Q: The target is a PadR-like family transcriptional regulator from Chloroflexota. Where does the 73-residue minibinder sit on it?

Target: MPRGRGPGRGAGRGGPGHGFRGGACPRRINRFLEPCLLLLLRGDASHGYNLLEALGQFGFAPGSVDASVVYRVLREMEESGWVSSCWDTAGSGPPRRVYTVTADGEGYLAAWVNDLRSTRDELEQFIAAYARQDGDRAGSDTP

Starting binder: SKEMSEKEISDDFEIIMTIISDIASMKEKGQPGAEDLIEIAKEMLSDLKNRNPKNPTAKELYEIALSALKKVQ

Folding the sequences together gives this model.
């Protein structure tokens, strides 16, 4: 059973399983960029560079994600029907690309959140078991 | 590297044009980081041209994107 993974994982960016970039731990979340971008597009994040900076709140270190990857993932999510975009030409400057999360994208994001909740609960159970054992060894109170 | 498919050419062109629009917006608002995006756009433009030397669609899209990039530099 996959841990910390949302629907549609397997063909992720940054390489699955083998050769995890920068990590000794195999529990990195594959394709996590997709739900992060969907969530940010629902909020007040507006454009590609702002999205890149906002990824830091989800644990992406500065420079760990190439900006071109963000734009490619946005286009791929559009092809999957999870976002739509159009060129906004109403202003006096160059056209602007505007992204909107679709109903299918909302459903995909919701499925991701459900899977993440499951993973969180499993991790909390592991951490709690460790803490109970450590408390027993140190003579601290036990529940 | 290998010649791009028509879909890959179209996708990269749209990405480049989106990056260029973000550069323009960042400069208008005085936001830092535009130079990083300029470099990425240049790299993608170079790939579009160099990987597709005989493709007339790629040549046309390259010229459109190059012109747009010059306007925001």
């Amino acid at each position: 059973m996959p841990r910390g993974r949302g629907p549609g994982r397997g063909a992720g960016r940054g390489g699955p399983g083998h050769g995890f970039r920068g990590g000794a731990c195999p529990r990195r979340i594959n394709r996590f960029l997709e739900p992060c971008l969907l969530l940010l597009l629902r909020g007040d994040a507006s454009h590609g560079y702002n999205l890149l900076e906002a990824l830091g709140q989800f644990g992406f270190a500065p420079g760990s994600v190439d900006a071109s990857v963000v734009y490619r993932v946005l286009r791929e999510m559009e092809e999957s029907g999870w976002v739509s975009s159009c060129w906004d030409t109403a202003g006096s400057g160059p056209p602007r690309r505007v992204y909107t999360v679709t109903a299918d994208g909302e459903g995909y994001l919701a499925a991701w959140v459900n899977d993440l909740r499951s993973t969180r609960d499993e991790l909390e159970q592991f951490i709690a078991a460790y803490a109970r054992q450590d408390g027993d060894r140190a003579g601290s109170d036990t529940p | 590297s290998k010649e791009m498919s028509e879909k890959e050419i179209s996708d990269d062109f749209e990405i480049i044009m989106t990056i260029i629009s973000d550069i323009a917006s960042m400069k208008e608002k005085g936001q830092p980081g535009a130079e990083d995006l300029i470099e990425i756009a240049k790299e993608m433009l170079s790939d579009l041209k160099n990987r597709n030397p005989k493709n007339p669609t790629a040549k046309e899209l390259y010229e459109i994107a190059l012109s747009a990039l010059k306007k925001v530099q």

A: Mainly through its first helix, it covers a site combining the target's aromatic Tyr49, Tyr71 and Trp87 with its positively charged Arg72, Arg75 and Arg97. All structures and binding outcomes here are computed predictions, not measurements. Each step mutates the baseline, the best binder so far.

Q: Step 1 is p.Thr18Ala + p.Lys59Met. Thr18 rests against target Tyr71 and Arg97; Lys59 has no lasting contact. Does this improve binding?

A: No, predicted binding is worse. Ala18 keeps only target Tyr71, and binder Gln31 loses its hydrogen bond to target Asn50. Reduced packing may contribute in this setting.

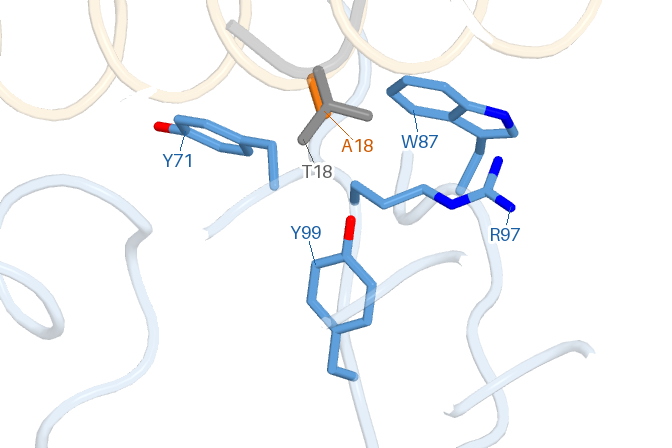
p.Thr18Ala, old side chain gray and new orange, with target Tyr71, Trp87, Arg97 and Tyr99 in blue. The close-ups each come from a single predicted structure, whose polar contacts are dashed; a bond that most other predictions lack is treated as absent in the text.

Q: In p.Ile15Ala + p.Asp47Glu, Ile15 lies against target Tyr71, Arg72 and Arg75, while Asp47 is off the interface. If built, would this beat the baseline?

A: Probably not; it is predicted to fall far short, with no reliable placement. Alanine may leave a hollow in the interface.

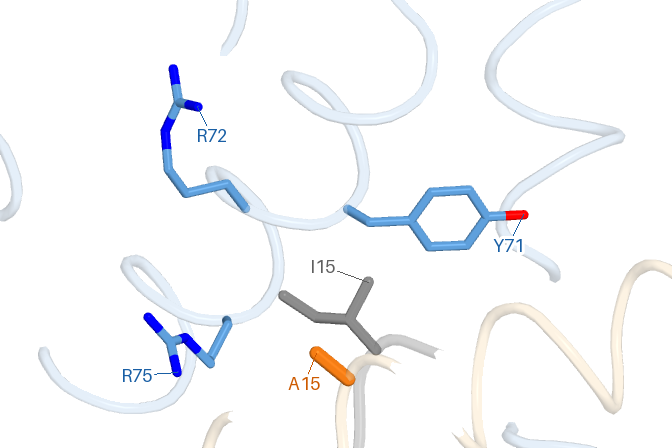
p.Ile15Ala beside target Tyr71, Arg72 and Arg75.

Q: Binder Asp22 hydrogen-bonds to the target's Gly48 backbone and Tyr71; Leu37, in helix 2, touches target Tyr49. What is your estimate for p.Asp22Phe + p.Leu37Tyr?

A: Binding weakens greatly, by this estimate. The binder shifts, with Phe22 against target Gly48, Leu51 and Tyr99, and Tyr37 hydrogen-bonding to target Asn50, Tyr71 and nearby backbone. These contacts apparently cannot replace the original arrangement.

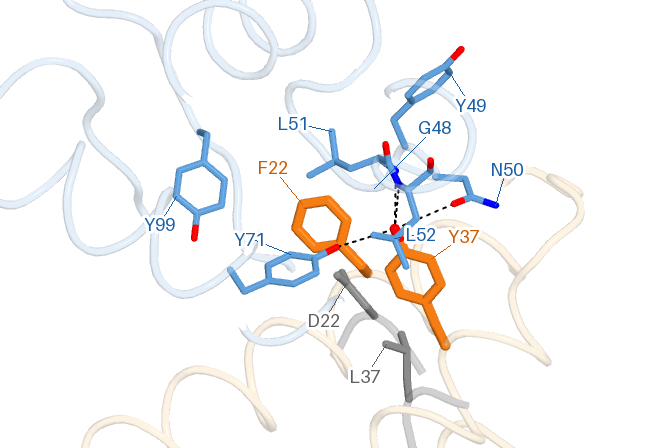
p.Asp22Phe + p.Leu37Tyr near target Gly48, Tyr49, Asn50 and Tyr71.

Q: Does p.Asp22Tyr + p.Ser25Glu improve binding? It replaces that aspartate and a serine grazing target His47.

A: No, modelled binding is much worse. Tyr22 meets target Gly48, Tyr49, Tyr71 and the Arg97 backbone, and Glu25 pairs with target Arg96. Losing the aspartate's hydrogen bonds and contacts elsewhere may outweigh this.

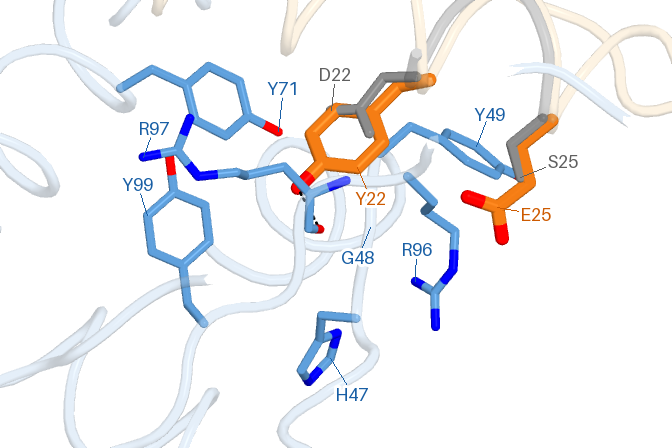
p.Asp22Tyr + p.Ser25Glu among target Gly48, Tyr71, Arg96 and Arg97.

Q: Binder Asp11 forms a salt bridge with target Arg75 but sits near the like-charged target Glu79; binder Met44 brushes target Arg72. Would p.Asp11Glu + p.Asp22Thr + p.Met44His beat the baseline?

A: Probably not; it is expected to trail badly. No dependable pose emerges, perhaps because threonine cannot reproduce Asp22's bonds.

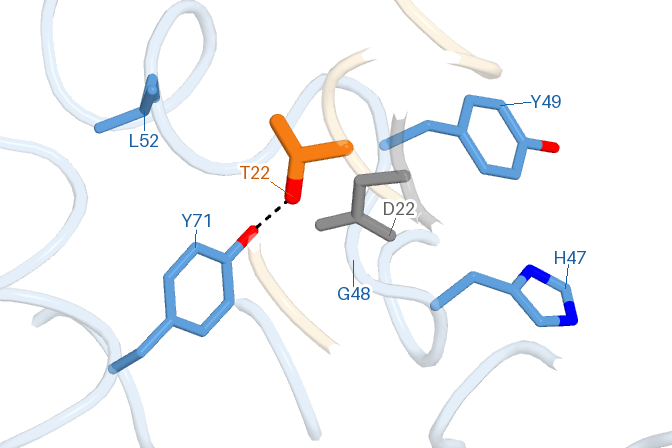
p.Asp22Thr with target Gly48, Tyr49 and Tyr71.

Q: Your estimate for p.Asp11Asn + p.Thr18Ala, which changes the partner of target Arg75 and the threonine against target Tyr71 and Arg97?

A: Predicted binding weakens sharply. The placement is uncertain, so contacts cannot explain why.

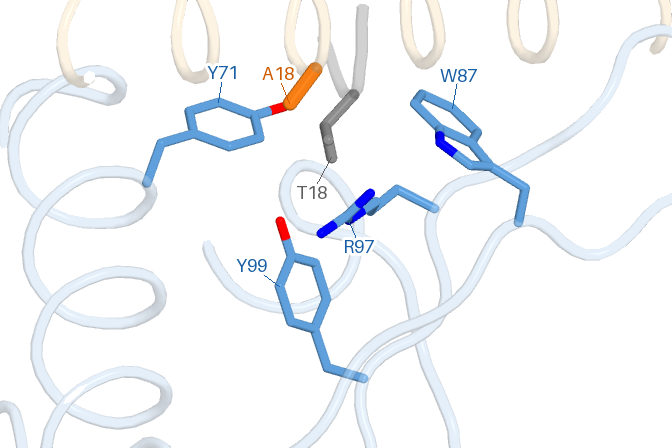
p.Thr18Ala near target Tyr71, Trp87 and Arg97.

Q: Binder Ser21 leans on target Trp87. Does changing it with two neighbours that touch target Tyr71, in p.Thr18Trp + p.Ser21Tyr + p.Asp22Lys, improve binding?

A: No, the prediction is far worse, without a trustworthy pose. Large rings may crowd the site, and lysine brings positive charge toward arginines.

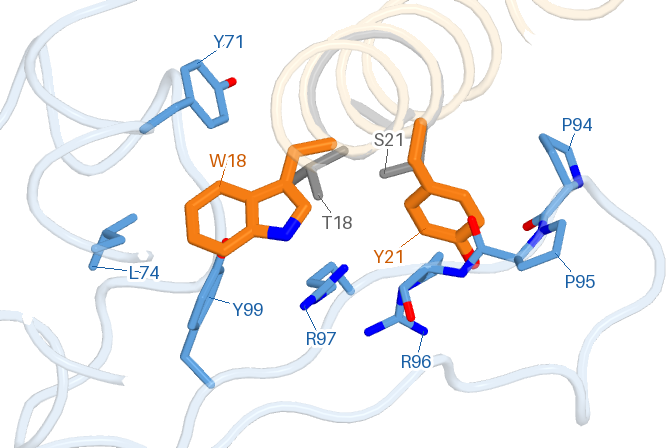
p.Thr18Trp + p.Ser21Tyr laid onto the baseline's pose, near target Tyr71, Pro95 and Arg97.

Q: Would p.Asp11Glu + p.Asp22Tyr + p.Gln31Thr win? Besides those two aspartates, it replaces the loop glutamine bonded to target Asn50.

A: Probably not; it falls far behind in the prediction and finds no clear placement. Losing Asp22 is a plausible cause, though not isolated.

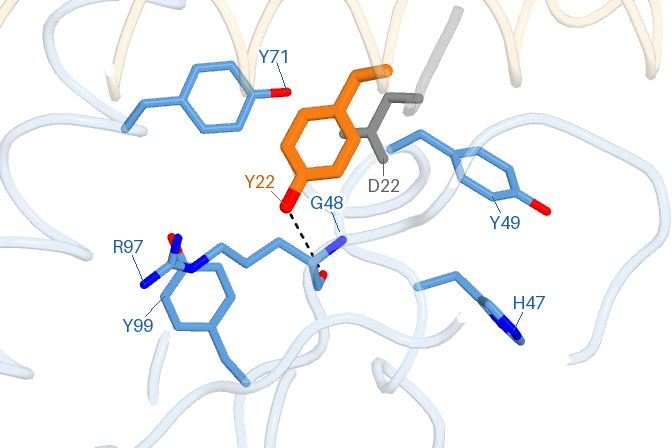
p.Asp22Tyr beside target Gly48, Tyr49 and Tyr71.

Q: How would you estimate p.Ile15Ala + p.Gln31Asp + p.Ile40Thr? Ile15 and Gln31 have the contacts described; Ile40, in helix 2, touches target Ala67.

A: Binding weakens, by this estimate. Ala15 retains only target Tyr71, Asp31 skims target Tyr49, and Thr40 meets target Ala67 and Ser68. Lost packing against the arginines probably contributes.

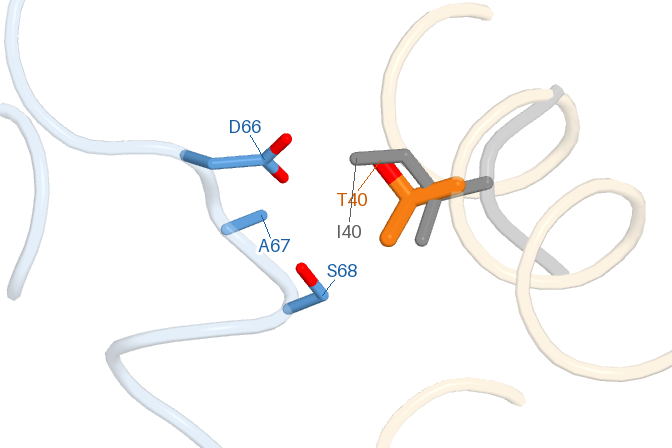
p.Ile40Thr with target Asp66, Ala67 and Ser68.

Q: Binder Ile19, Ala24 and Met26 contact target Tyr71, Pro94 and Tyr49, respectively. Does p.Ile19Leu + p.Ala24Thr + p.Met26Trp improve binding?

A: No, computed binding is much worse, with no settled pose. Reshaping three packing residues together may spoil the fit.

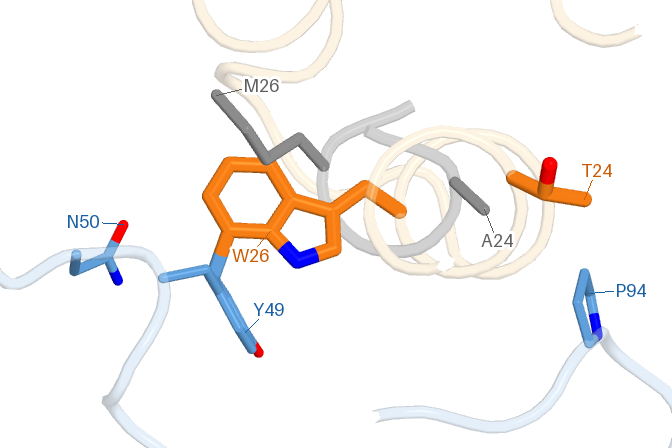
p.Ala24Thr + p.Met26Trp near target Tyr49, Asn50 and Pro94.

Q: Binder Glu14 forms a salt bridge with target Arg97, beside Ile15 on target Tyr71. Would p.Glu14Asp + p.Ile15Glu beat the baseline?

A: Probably not; it is predicted to lose heavily. Asp14, perhaps too short for that bridge, makes only a backbone hydrogen bond with target Arg97. Glu15 pairs with target Arg75, seemingly displacing binder Asp11, and binder Lys7 loses its bridge to target Glu79.

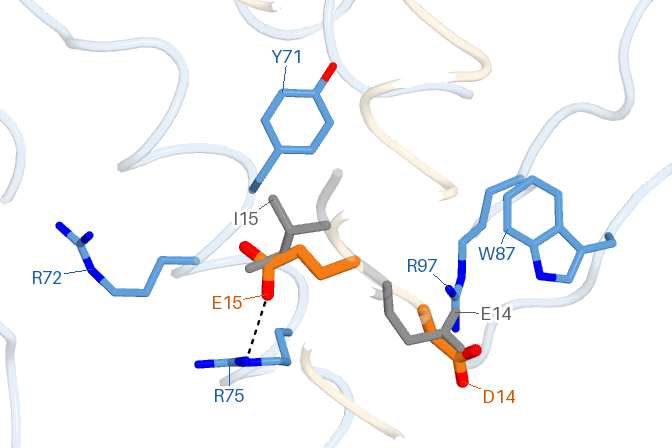
p.Glu14Asp + p.Ile15Glu among target Tyr71, Arg75 and Arg97.

Q: Your estimate for p.Ser10Gln + p.Leu37Val? Ser10 just reaches target Arg75, and Leu37 rests on target Tyr49.

A: Predicted binding weakens. Gln10 holds no stable contact, while Val37 still touches target Tyr49. The contacts offer little explanation.

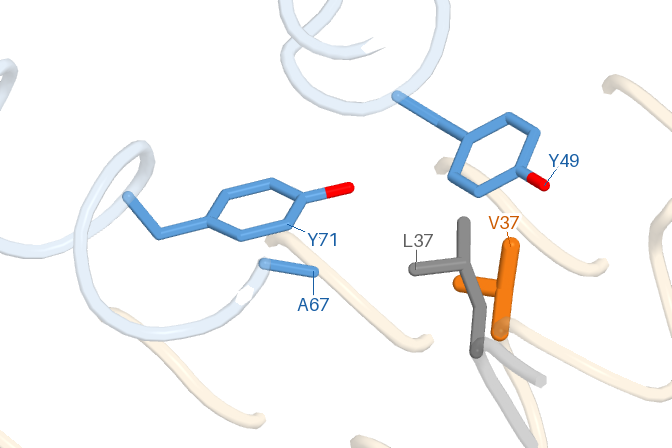
p.Leu37Val with target Tyr49, Ala67 and Tyr71.

Q: Does p.Asp11Asn + p.Ile40Thr + p.Leu66Ser improve binding? Asp11 lies by target Arg75 and Glu79, Ile40 on target Ala67, and Leu66 off the interface in helix 3.

A: Yes, in the prediction, and all three mutations enter the baseline. Asn11 hydrogen-bonds to target Arg75 and Glu79, Thr40 touches target Ser68, and Ser66 stays off the interface. A neutral amide plausibly removes repulsion while serving both charged partners, although no mutation can take sole credit.

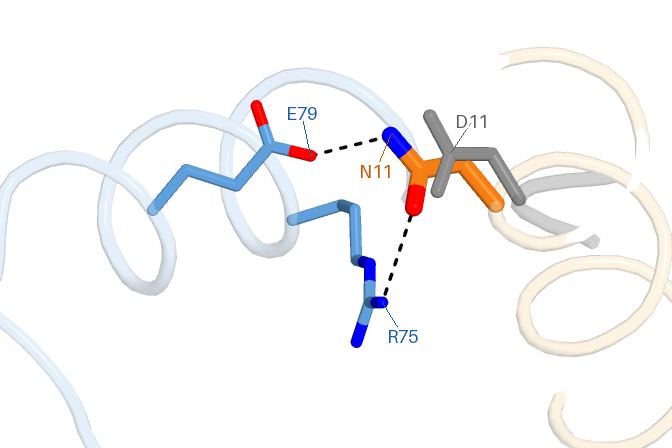
p.Asp11Asn beside target Arg75 and Glu79.

Q: In this baseline, Thr18 touches target Tyr71 and Arg97, and Ser21 touches target Trp87. Would p.Thr18Ala + p.Ser21Gly beat it?

A: Most likely, yes, by the prediction, so both carry forward. Ala18 keeps both partners, Gly21 lightly meets target Pro94, Pro95 and Arg96, and binder Ser25 gains a hydrogen bond to target Arg96. Smaller residues may let the helix settle closer. Since p.Thr18Ala also appears in two losing variants, once with p.Asp11Asn, its value seems to depend on context.

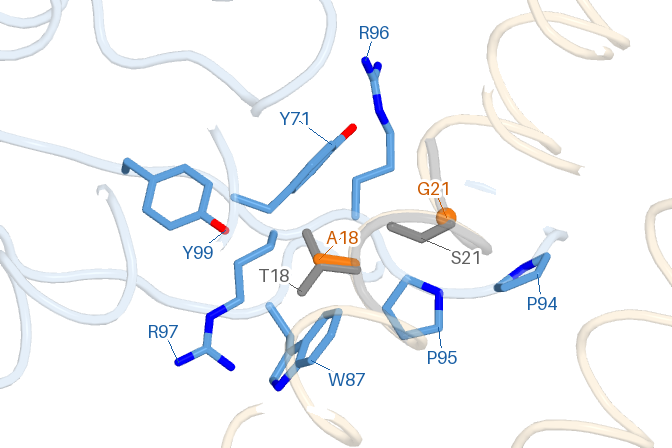
p.Thr18Ala + p.Ser21Gly near target Tyr71, Trp87, Arg96 and Arg97.

Q: What is your estimate for p.Asn11Met + p.Gly21Tyr + p.Lys29Arg? Asn11 and Gly21 have those new contacts, and Lys29 sits near the like-charged target Arg96.

A: Binding weakens, by this estimate. Met11 lies against target Arg75, Glu76 and Glu79 without hydrogen bonds, and Arg29 keeps the repulsion. Tyr21 reaches target Trp87 while binder Met17 loses it. Lost polar bonds and added bulk may both hurt.

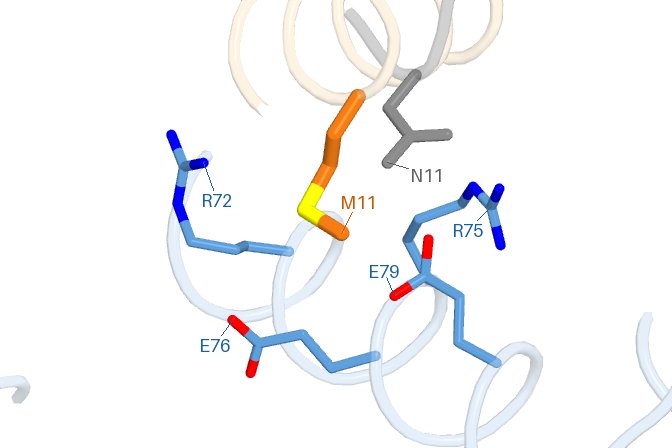
p.Asn11Met among target Arg75, Glu76 and Glu79.

Q: Binder Asp22 now bonds to target Tyr71 and Arg96, Glu14 pairs with target Arg97, and Met26 touches target Tyr49. Does p.Glu14Leu + p.Asp22Leu + p.Met26Trp improve binding?

A: No, it is predicted to be far worse, with no reliable pose. Leucines cannot form either salt bridge, a likely contributor.

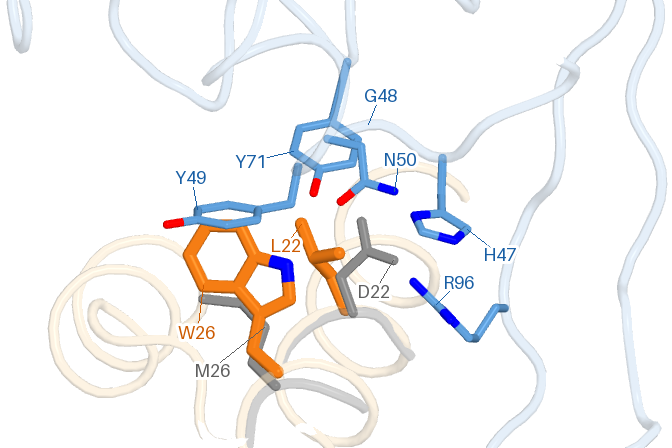
p.Asp22Leu + p.Met26Trp laid onto the baseline's pose, near target Tyr49, Tyr71 and Arg96.

Q: Would p.Ile20Arg + p.Asp22Asn + p.Pro32Tyr beat the baseline? Ile20 rests on target Pro94, Asp22 pairs with target Arg96, and the loop's Pro32 has no regular partner.

A: Probably not; expected binding drops steeply, and the placement is unresolved. Removing a negative charge and adding a positive one near target Arg96 may be responsible.

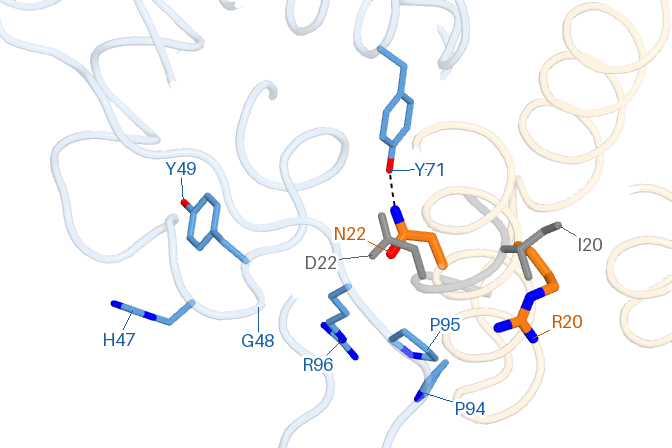
p.Ile20Arg + p.Asp22Asn near target Tyr71, Pro94 and Arg96.

Q: Which design comes out best overall?

A: The one carrying p.Asp11Asn + p.Thr18Ala + p.Ser21Gly + p.Ile40Thr + p.Leu66Ser. It is predicted to bind better than the start, with a confidently modelled interface.

Final binder: SKEMSEKEISNDFEIIMAIIGDIASMKEKGQPGAEDLIETAKEMLSDLKNRNPKNPTAKELYEIASSALKKVQ

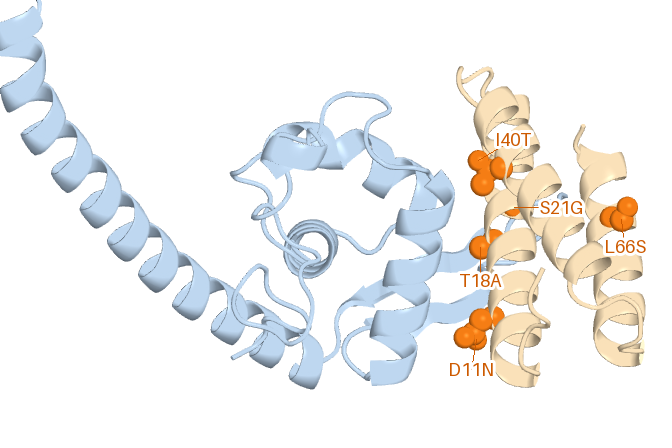
The final complex, target pale blue and binder pale orange, with side chains that differ from the start as orange spheres.

Q: What does this target want from a binder?

A: The predictions favor a helix with nonpolar side chains on the target's rings: Ile15 and Ile19 on target Tyr71, Met17 on target Trp87, Met26 on target Tyr49, and Ile20 and Ala24 on target Pro94. Around them they favor matched charges, with binder Asp12, Glu14, Asp22 and Lys7 facing target Arg72, Arg97, Arg96 and Glu79, respectively. A neutral hydrogen-bonding residue seems to suit binder position 11, and small residues suit 18 and 21 together.

They argue against bulk at binder positions 18, 21 and 26, shrinking or charging Ile15, and shortening Glu14. Above all, they favor keeping Asp22: every variant replacing it is predicted to be far worse, although each also carries other mutations.